Side-chain requirements for a minibinder against a Nisaea STAS domain

A binder for this site on the STAS domain-containing protein from Nisaea must cover exposed nonpolar side chains while accommodating the charged groups beside them. The surface is largely helical, and burying its hydrophobic parts risks stripping water from neighbouring acids and bases without offering them a new partner.

The target sequence is: MTGHMLNIEIVDGILRIEVAGSLDAETAFHLDQQINARYPDATEGIVLNLNHTEFMDSAGVGFVVRLRERAKRASNSFEIIRVGGQPRRLLEQIGGISILELKGNEGDIANA

The starting design, a minibinder of 64 residues, is: NEEIKEEIKQIKKIRKIFRNQYKYSKDELKKSGKLGQAEQLTKDFDDLEKFIDEVIKKKEKELQ

Folding the sequences together gives this model.
Amino acid sequence: MTGHMLNIEIVDGILRIEVAGSLDAETAFHLDQQINARYPDATEGIVLNLNHTEFMDSAGVGFVVRLRERAKRASNSFEIIRVGGQPRRLLEQIGGISILELKGNEGDIANA
Amino acid sequence: NEEIKEEIKQIKKIRKIFRNQYKYSKDELKKSGKLGQAEQLTKDFDDLEKFIDEVIKKKEKELQ
């Protein structure tokens, strides 16, 4: 476990999650624990920032899917931002951009 | 329509790859004595499989 590889905070009711390095079974497990403790305060939505995520495996994909499911059940928003490289290719292969709401590819926030 | 059929085929192939990866990761966690994480991984794959099946069903509707 590397504490500086993840950051979780709530801003204006949005649960903001940052993962640096690898999103795998171990990091997903630690993230789940922290998110469960803070999720009652996430009244508006979830933003998953993968800007510094260099690698993702199937356990990481599972984490993303679970997070989306949690947001949907609460009628909360869900976004994945700044995803690129290997993680983006993997997420696109399993669900396409629209289903996982992949946005802001390759650097900046893009509304178009 | 042929592009959609190919996409469905690729998604099914990836589902199989993910199942194998989950089995491997689960075994690694058990070897490390992290049994709670291994059991959670089993439940996590069920959610992932359901999501992938949802994607496949939506793509199949587009063929009609």

The binder's first helix lies against target S58, L90, Q93 and I94, while its second runs from target F29 past R66 to I99. Each round applies one or more substitutions to the parent sequence, meaning the best design so far, and is judged against that parent. All structures and binding effects described here come from computation and await testing at the bench.

The first round makes I14N in the first helix, where the isoleucine rests against target Q93 and I94. The substitution is predicted to be neutral, and the parent sequence stands. Asparagine gives up I94 but hydrogen-bonds to the backbone of Q93, so a polar contact may offset the lost packing.

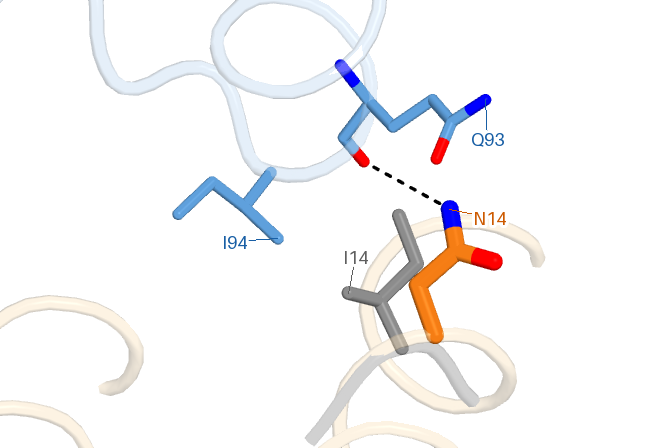
I14N beside target Q93 and I94, with the old side chain gray, the new one orange and target residues blue. Here and below, any dashes link polar atoms that lie close in one sampled model; the discussion ignores those that don't recur across predictions.

Round two combines I14F with D44W. Binder I14 touches target Q93 and I94, while D44, in the second helix, forms a salt bridge with target R66 but lies near the like charge of target D32. Computed binding goes up, and both substitutions enter the parent sequence. F14 adds contact with target L90, W44 spreads over target A28, F29, D32 and R66, and binder L29, Q40 and L41 now meet F29. Greater burial and relief of charge repulsion are plausible causes, although the two substitutions cannot be credited separately.

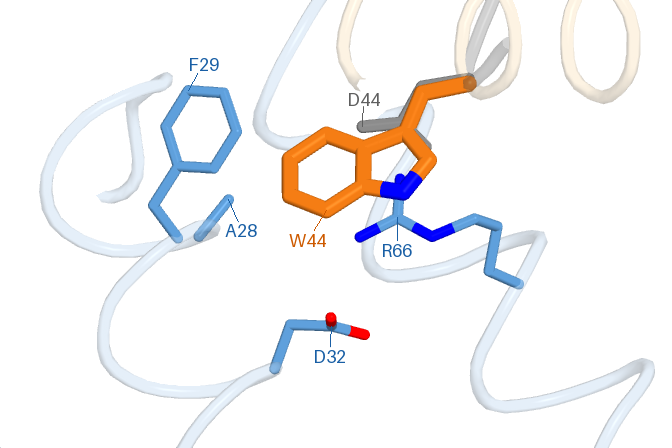
D44W with target A28, F29, D32 and R66.

In round three, F18K replaces a first-helix ring lying among target S58, V61, L90 and I94, and E54M replaces a second-helix glutamate touching target I99. The variant ranks far lower and is discarded. No reliable bound arrangement emerges. Placing a charge in a mostly hydrophobic patch is a likely cause, but the methionine's contribution is unresolved.

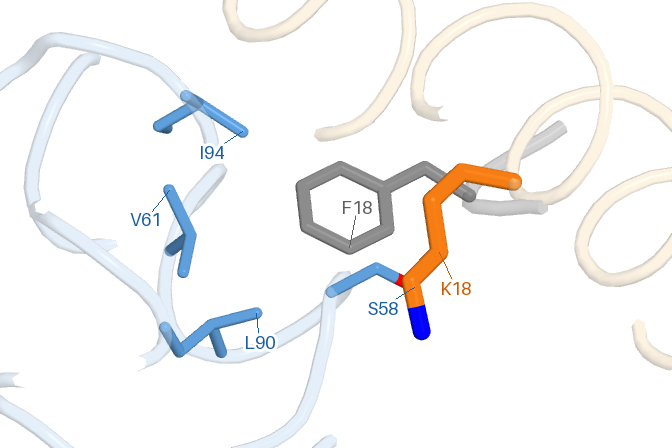
F18K with target S58, V61, L90 and I94.

Round four pairs F14Q with W44V, exchanging the aromatic residues that cover target L90, Q93 and I94 and target A28, F29, D32 and R66, respectively. The pair is inferior by the score, so both rings stay. Q14 touches only target I94, V44 reaches target G62 and R66, and binder Y22 loses its hold on target S58 and A59. The smaller side chains probably cover too little surface at one or both positions.

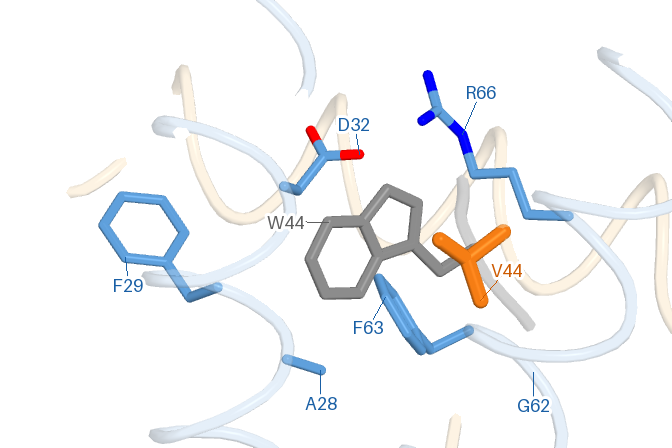
W44V among target A28, F29, D32, G62, F63 and R66.

Next come F18I and W44E. In the parent, F18 contacts target S58, V61, L90 and I94, and W44 lies across the target surface between F29 and R66. Computed binding goes down sharply, and the parent is retained. The variant cannot be placed on the target with confidence. Glutamate may restore repulsion from target D32, and isoleucine may fill the ring's space poorly, but neither effect is isolated.

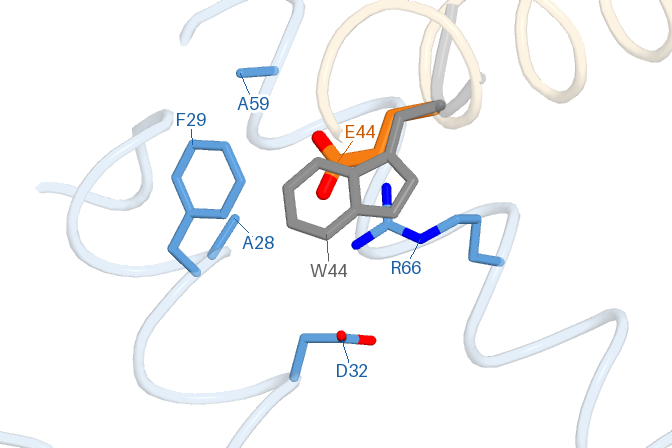
W44E, with the variant laid onto the earlier design's pose, near target A28, F29, D32, A59 and R66.

Round six tests L41K, at a second-helix leucine that leans on target F29. This single substitution is predicted to be strongly deleterious and is dropped. The model yields no dependable complex, which suggests that the space beside the target's aromatic ring suits a nonpolar group and cannot compensate for desolvating a lysine.

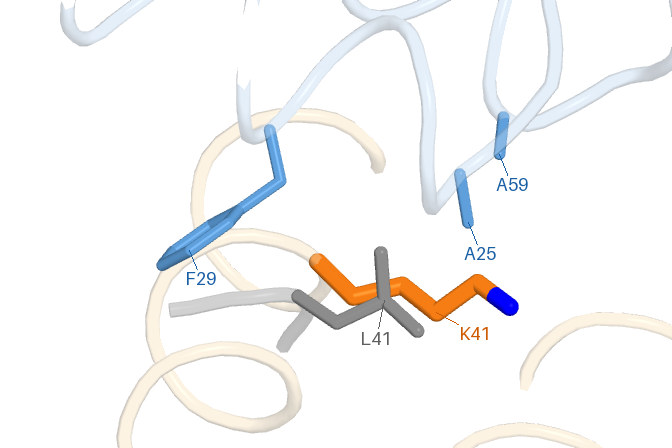
L41K with target A25, F29 and A59.

In round seven, K34R alters a residue in the binder's loop that has no persistent contact with the target. The variant ranks higher and becomes the parent sequence. R34 forms a salt bridge with target E26. Since the charge is unchanged, the gain probably comes from the longer reach of arginine and the ability of its guanidinium group to pair with a carboxylate.

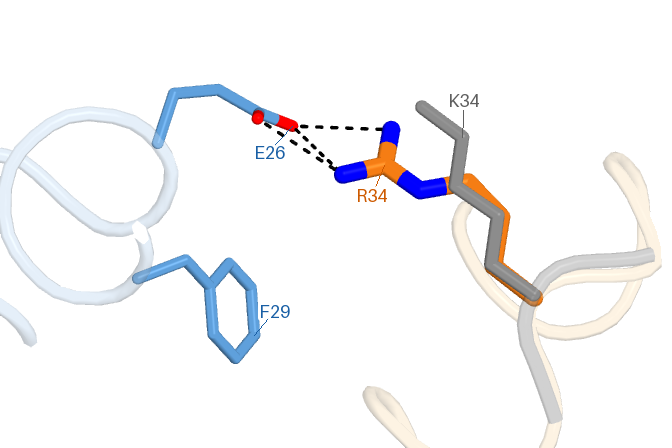
K34R with target E26 and F29.

Round eight introduces D47S in the second helix, where the aspartate only grazes target V65 and R66. The substitution is predicted to be beneficial and is carried forward. Serine hydrogen-bonds to target R66 and E69. Nearby, binder Q40 gains a hydrogen bond to target D32, and binder K43 and W44 gain contacts with target R66 and G62, respectively, although binder F18 leaves target V61. A small neutral hydroxyl seems suited to sitting between opposite charges, where an aspartate attracted by one would be repelled by the other.

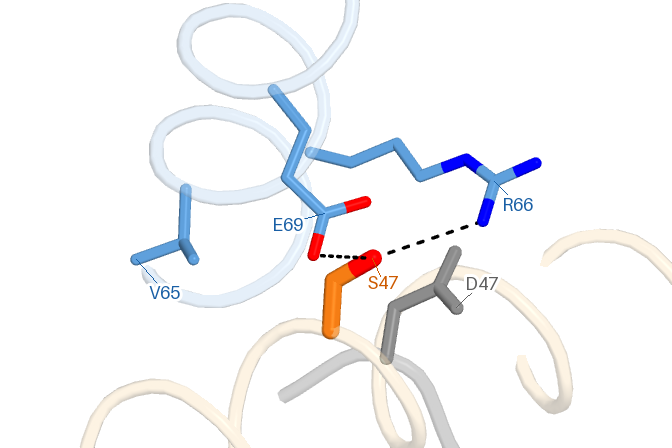
D47S with target V65, R66 and E69.

E54Q, in round nine, removes the charge from a side chain that merely brushes target I99. Computed binding is essentially unchanged, and the parent keeps E54. The glutamine finds no lasting partner, consistent with a position at the margin of the interface.

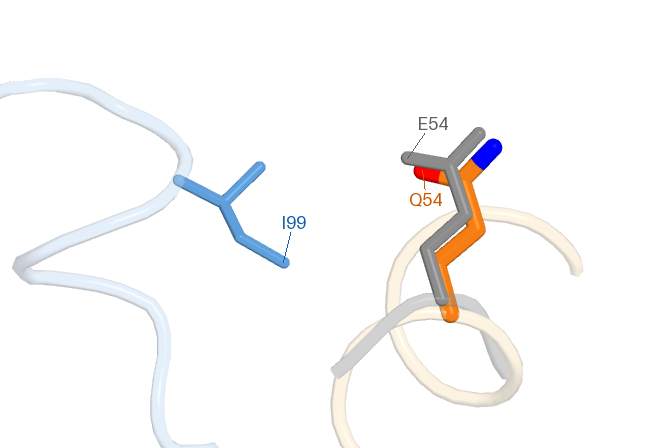
E54Q beside target I99.

Round ten joins R34Y, at the salt bridge to target E26, with S47N, at the hydrogen bonds to target R66 and E69. The result ranks lower and is set aside. Tyrosine makes no stable contact, and asparagine keeps only the bond to E69. The hydrogen bond from binder Q40 to target D32 also disappears. A thinner polar network could explain the decline, though the share of each substitution is unknown.

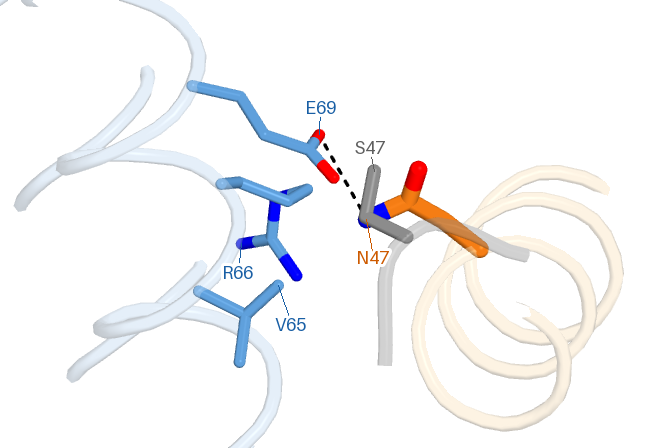
S47N with target V65, R66 and E69.

In round eleven, I11V shortens a first-helix side chain that touches target I94. The score does not clearly separate variant from parent, so I11 remains. Valine still reaches I94, and binder Y22 gains a hydrogen bond to the backbone of target G62. The extra carbon of isoleucine appears dispensable.

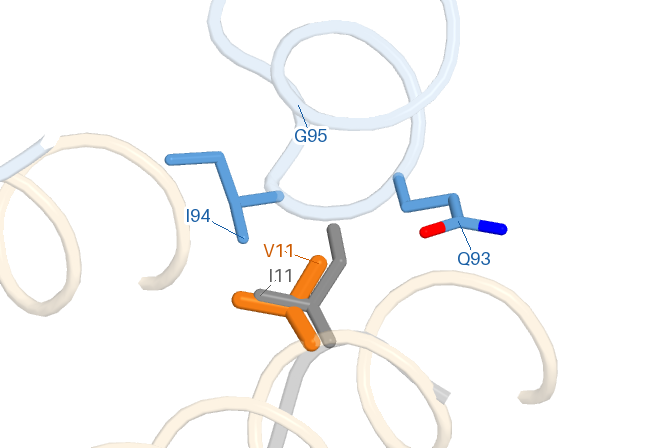
I11V with target Q93, I94 and G95.

Round twelve makes L48Y, where the second helix sits against target V61 and G62. Computed binding goes down, and leucine is kept. Tyrosine retains V61 but loses G62. Because glycine exposes the target's helical backbone to close approach, leucine may fit there more snugly than a rigid ring with a polar tip.

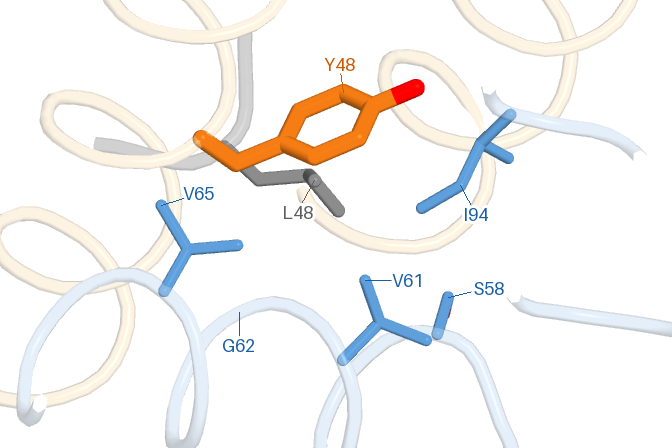
L48Y among target S58, V61, G62, V65 and I94.

K58T follows, late in the second helix, where the lysine makes only glancing contact with target I99. It is predicted to be neutral and is not adopted. Threonine has no consistent target contact, so this position probably contributes little.

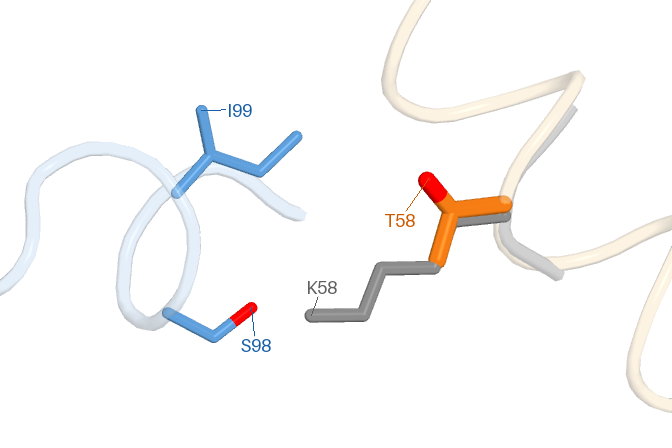
K58T beside target S98 and I99.

Round fourteen combines L48E and F51P. Binder L48 covers target V61 and G62, while F51 nestles among target V65, I94, G96, I99 and L100. The variant is far inferior by the score, leaving the parent in place. No trustworthy binding geometry is obtained. Either substitution could be responsible, since glutamate brings charge to a nonpolar contact and proline both removes a large ring and tends to disrupt a helix.

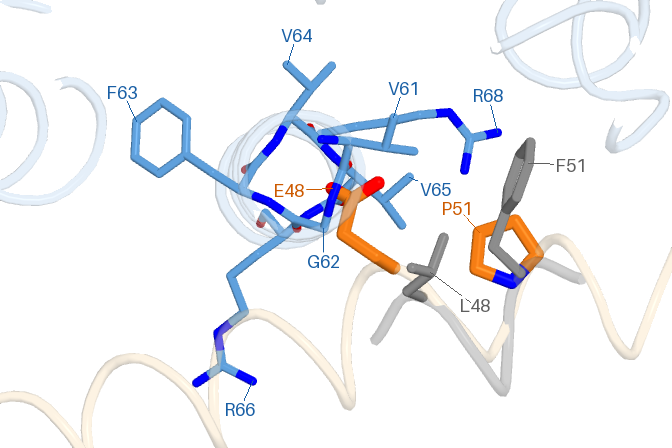
F51P and L48E, with the variant laid onto the earlier design's pose, near target V61, G62, V65, R66 and R68.

In round fifteen, I11F places a ring where isoleucine meets target I94. The variant ranks about level with the parent sequence, which is retained. Phenylalanine extends over target Q93, I94 and G95, and binder Y22 again bonds to the backbone of target G62. The added contacts do not explain the flat result, but together with I11V it suggests that this position tolerates nonpolar residues of different sizes.

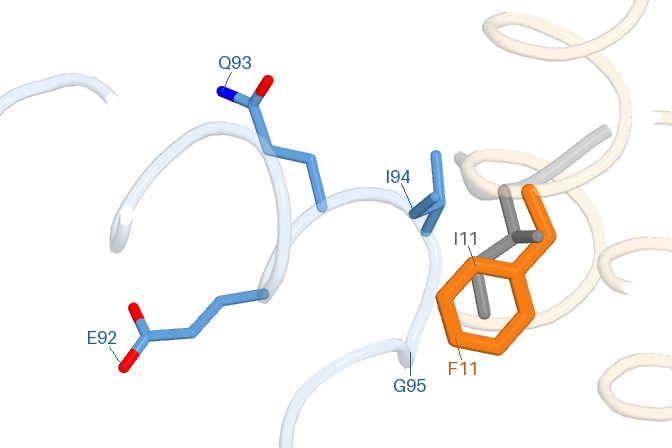
I11F with target E92, Q93, I94 and G95.

Round sixteen applies S47D and V55E, changing the serine bonded to target R66 and E69 and a second-helix valine lying on target G95 and I99. The combination is predicted to be highly deleterious and is not kept. The binder shifts on the target. D47 forms a salt bridge with target R66, while E55 pairs with target K72, still touches I99 and approaches the like charge of target E101. Binder I11, F14 and F18 lose their respective contacts with target I94, Q93 and S58, though I11 and F14 find others. Aspartate was already inferior to serine in round eight, and glutamate may add a penalty of its own; the new salt bridges evidently do not compensate.

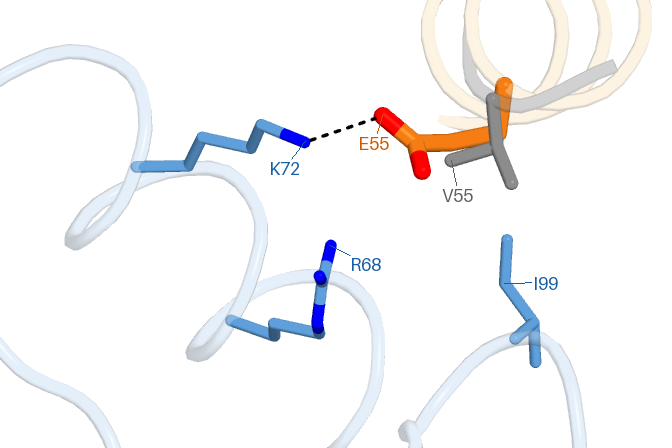
V55E, with the old binder laid onto the new pose, near target R68, K72 and I99.

Round seventeen makes L29I, at a first-helix leucine in contact with target F29. Computed binding holds about steady, and the parent is unchanged. Isoleucine meets the same ring, suggesting that either aliphatic shape serves.

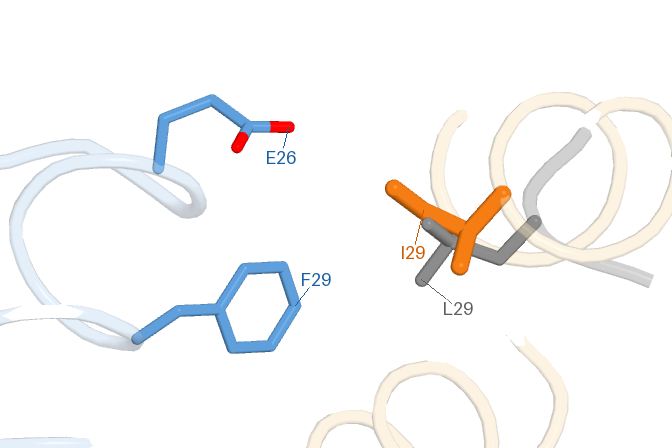
L29I with target E26 and F29.

The best design overall is the one established in round eight. It carries I14F, K34R, D44W and D47S, and ranks far higher than the starting design.

Its sequence is: NEEIKEEIKQIKKFRKIFRNQYKYSKDELKKSGRLGQAEQLTKWFDSLEKFIDEVIKKKEKELQ

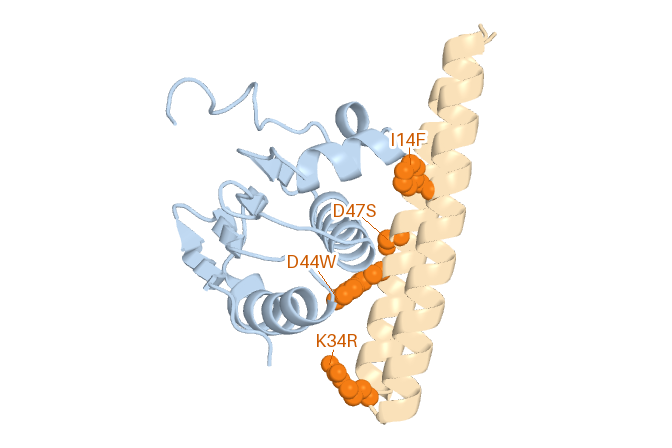
The whole final complex, with the target pale blue, the binder pale orange and side chains that differ from the start as orange spheres.

For this target, the predictions favor a hydrophobic face spanning both binder helices. Binder F18 covers target L90 and I94, binder F51 sits among target V65, I94, I99 and L100, and binder V55 meets target G95 and I99, although these positions were altered only in paired substitutions. Single substitutions give firmer support for leucine at binder position 41, against target F29, and at position 48, against target V61 and G62. Aromatic residues at binder positions 14 and 44 are favored as a pair, with the tryptophan reaching from target F29 to R66. The favored polar contacts are specific: arginine at position 34 for target E26, and a small neutral serine at position 47 for target R66 and E69.

Binder positions 11, 29, 54 and 58 accept the single substitutions tried with little predicted effect. The predictions argue against tyrosine at position 48, aspartate at position 47 and, less certainly, proline within the second helix. Above all, they favor keeping charge off the hydrophobic face, since every variant that ranks far lower puts a charged side chain in place of a nonpolar one at the interface.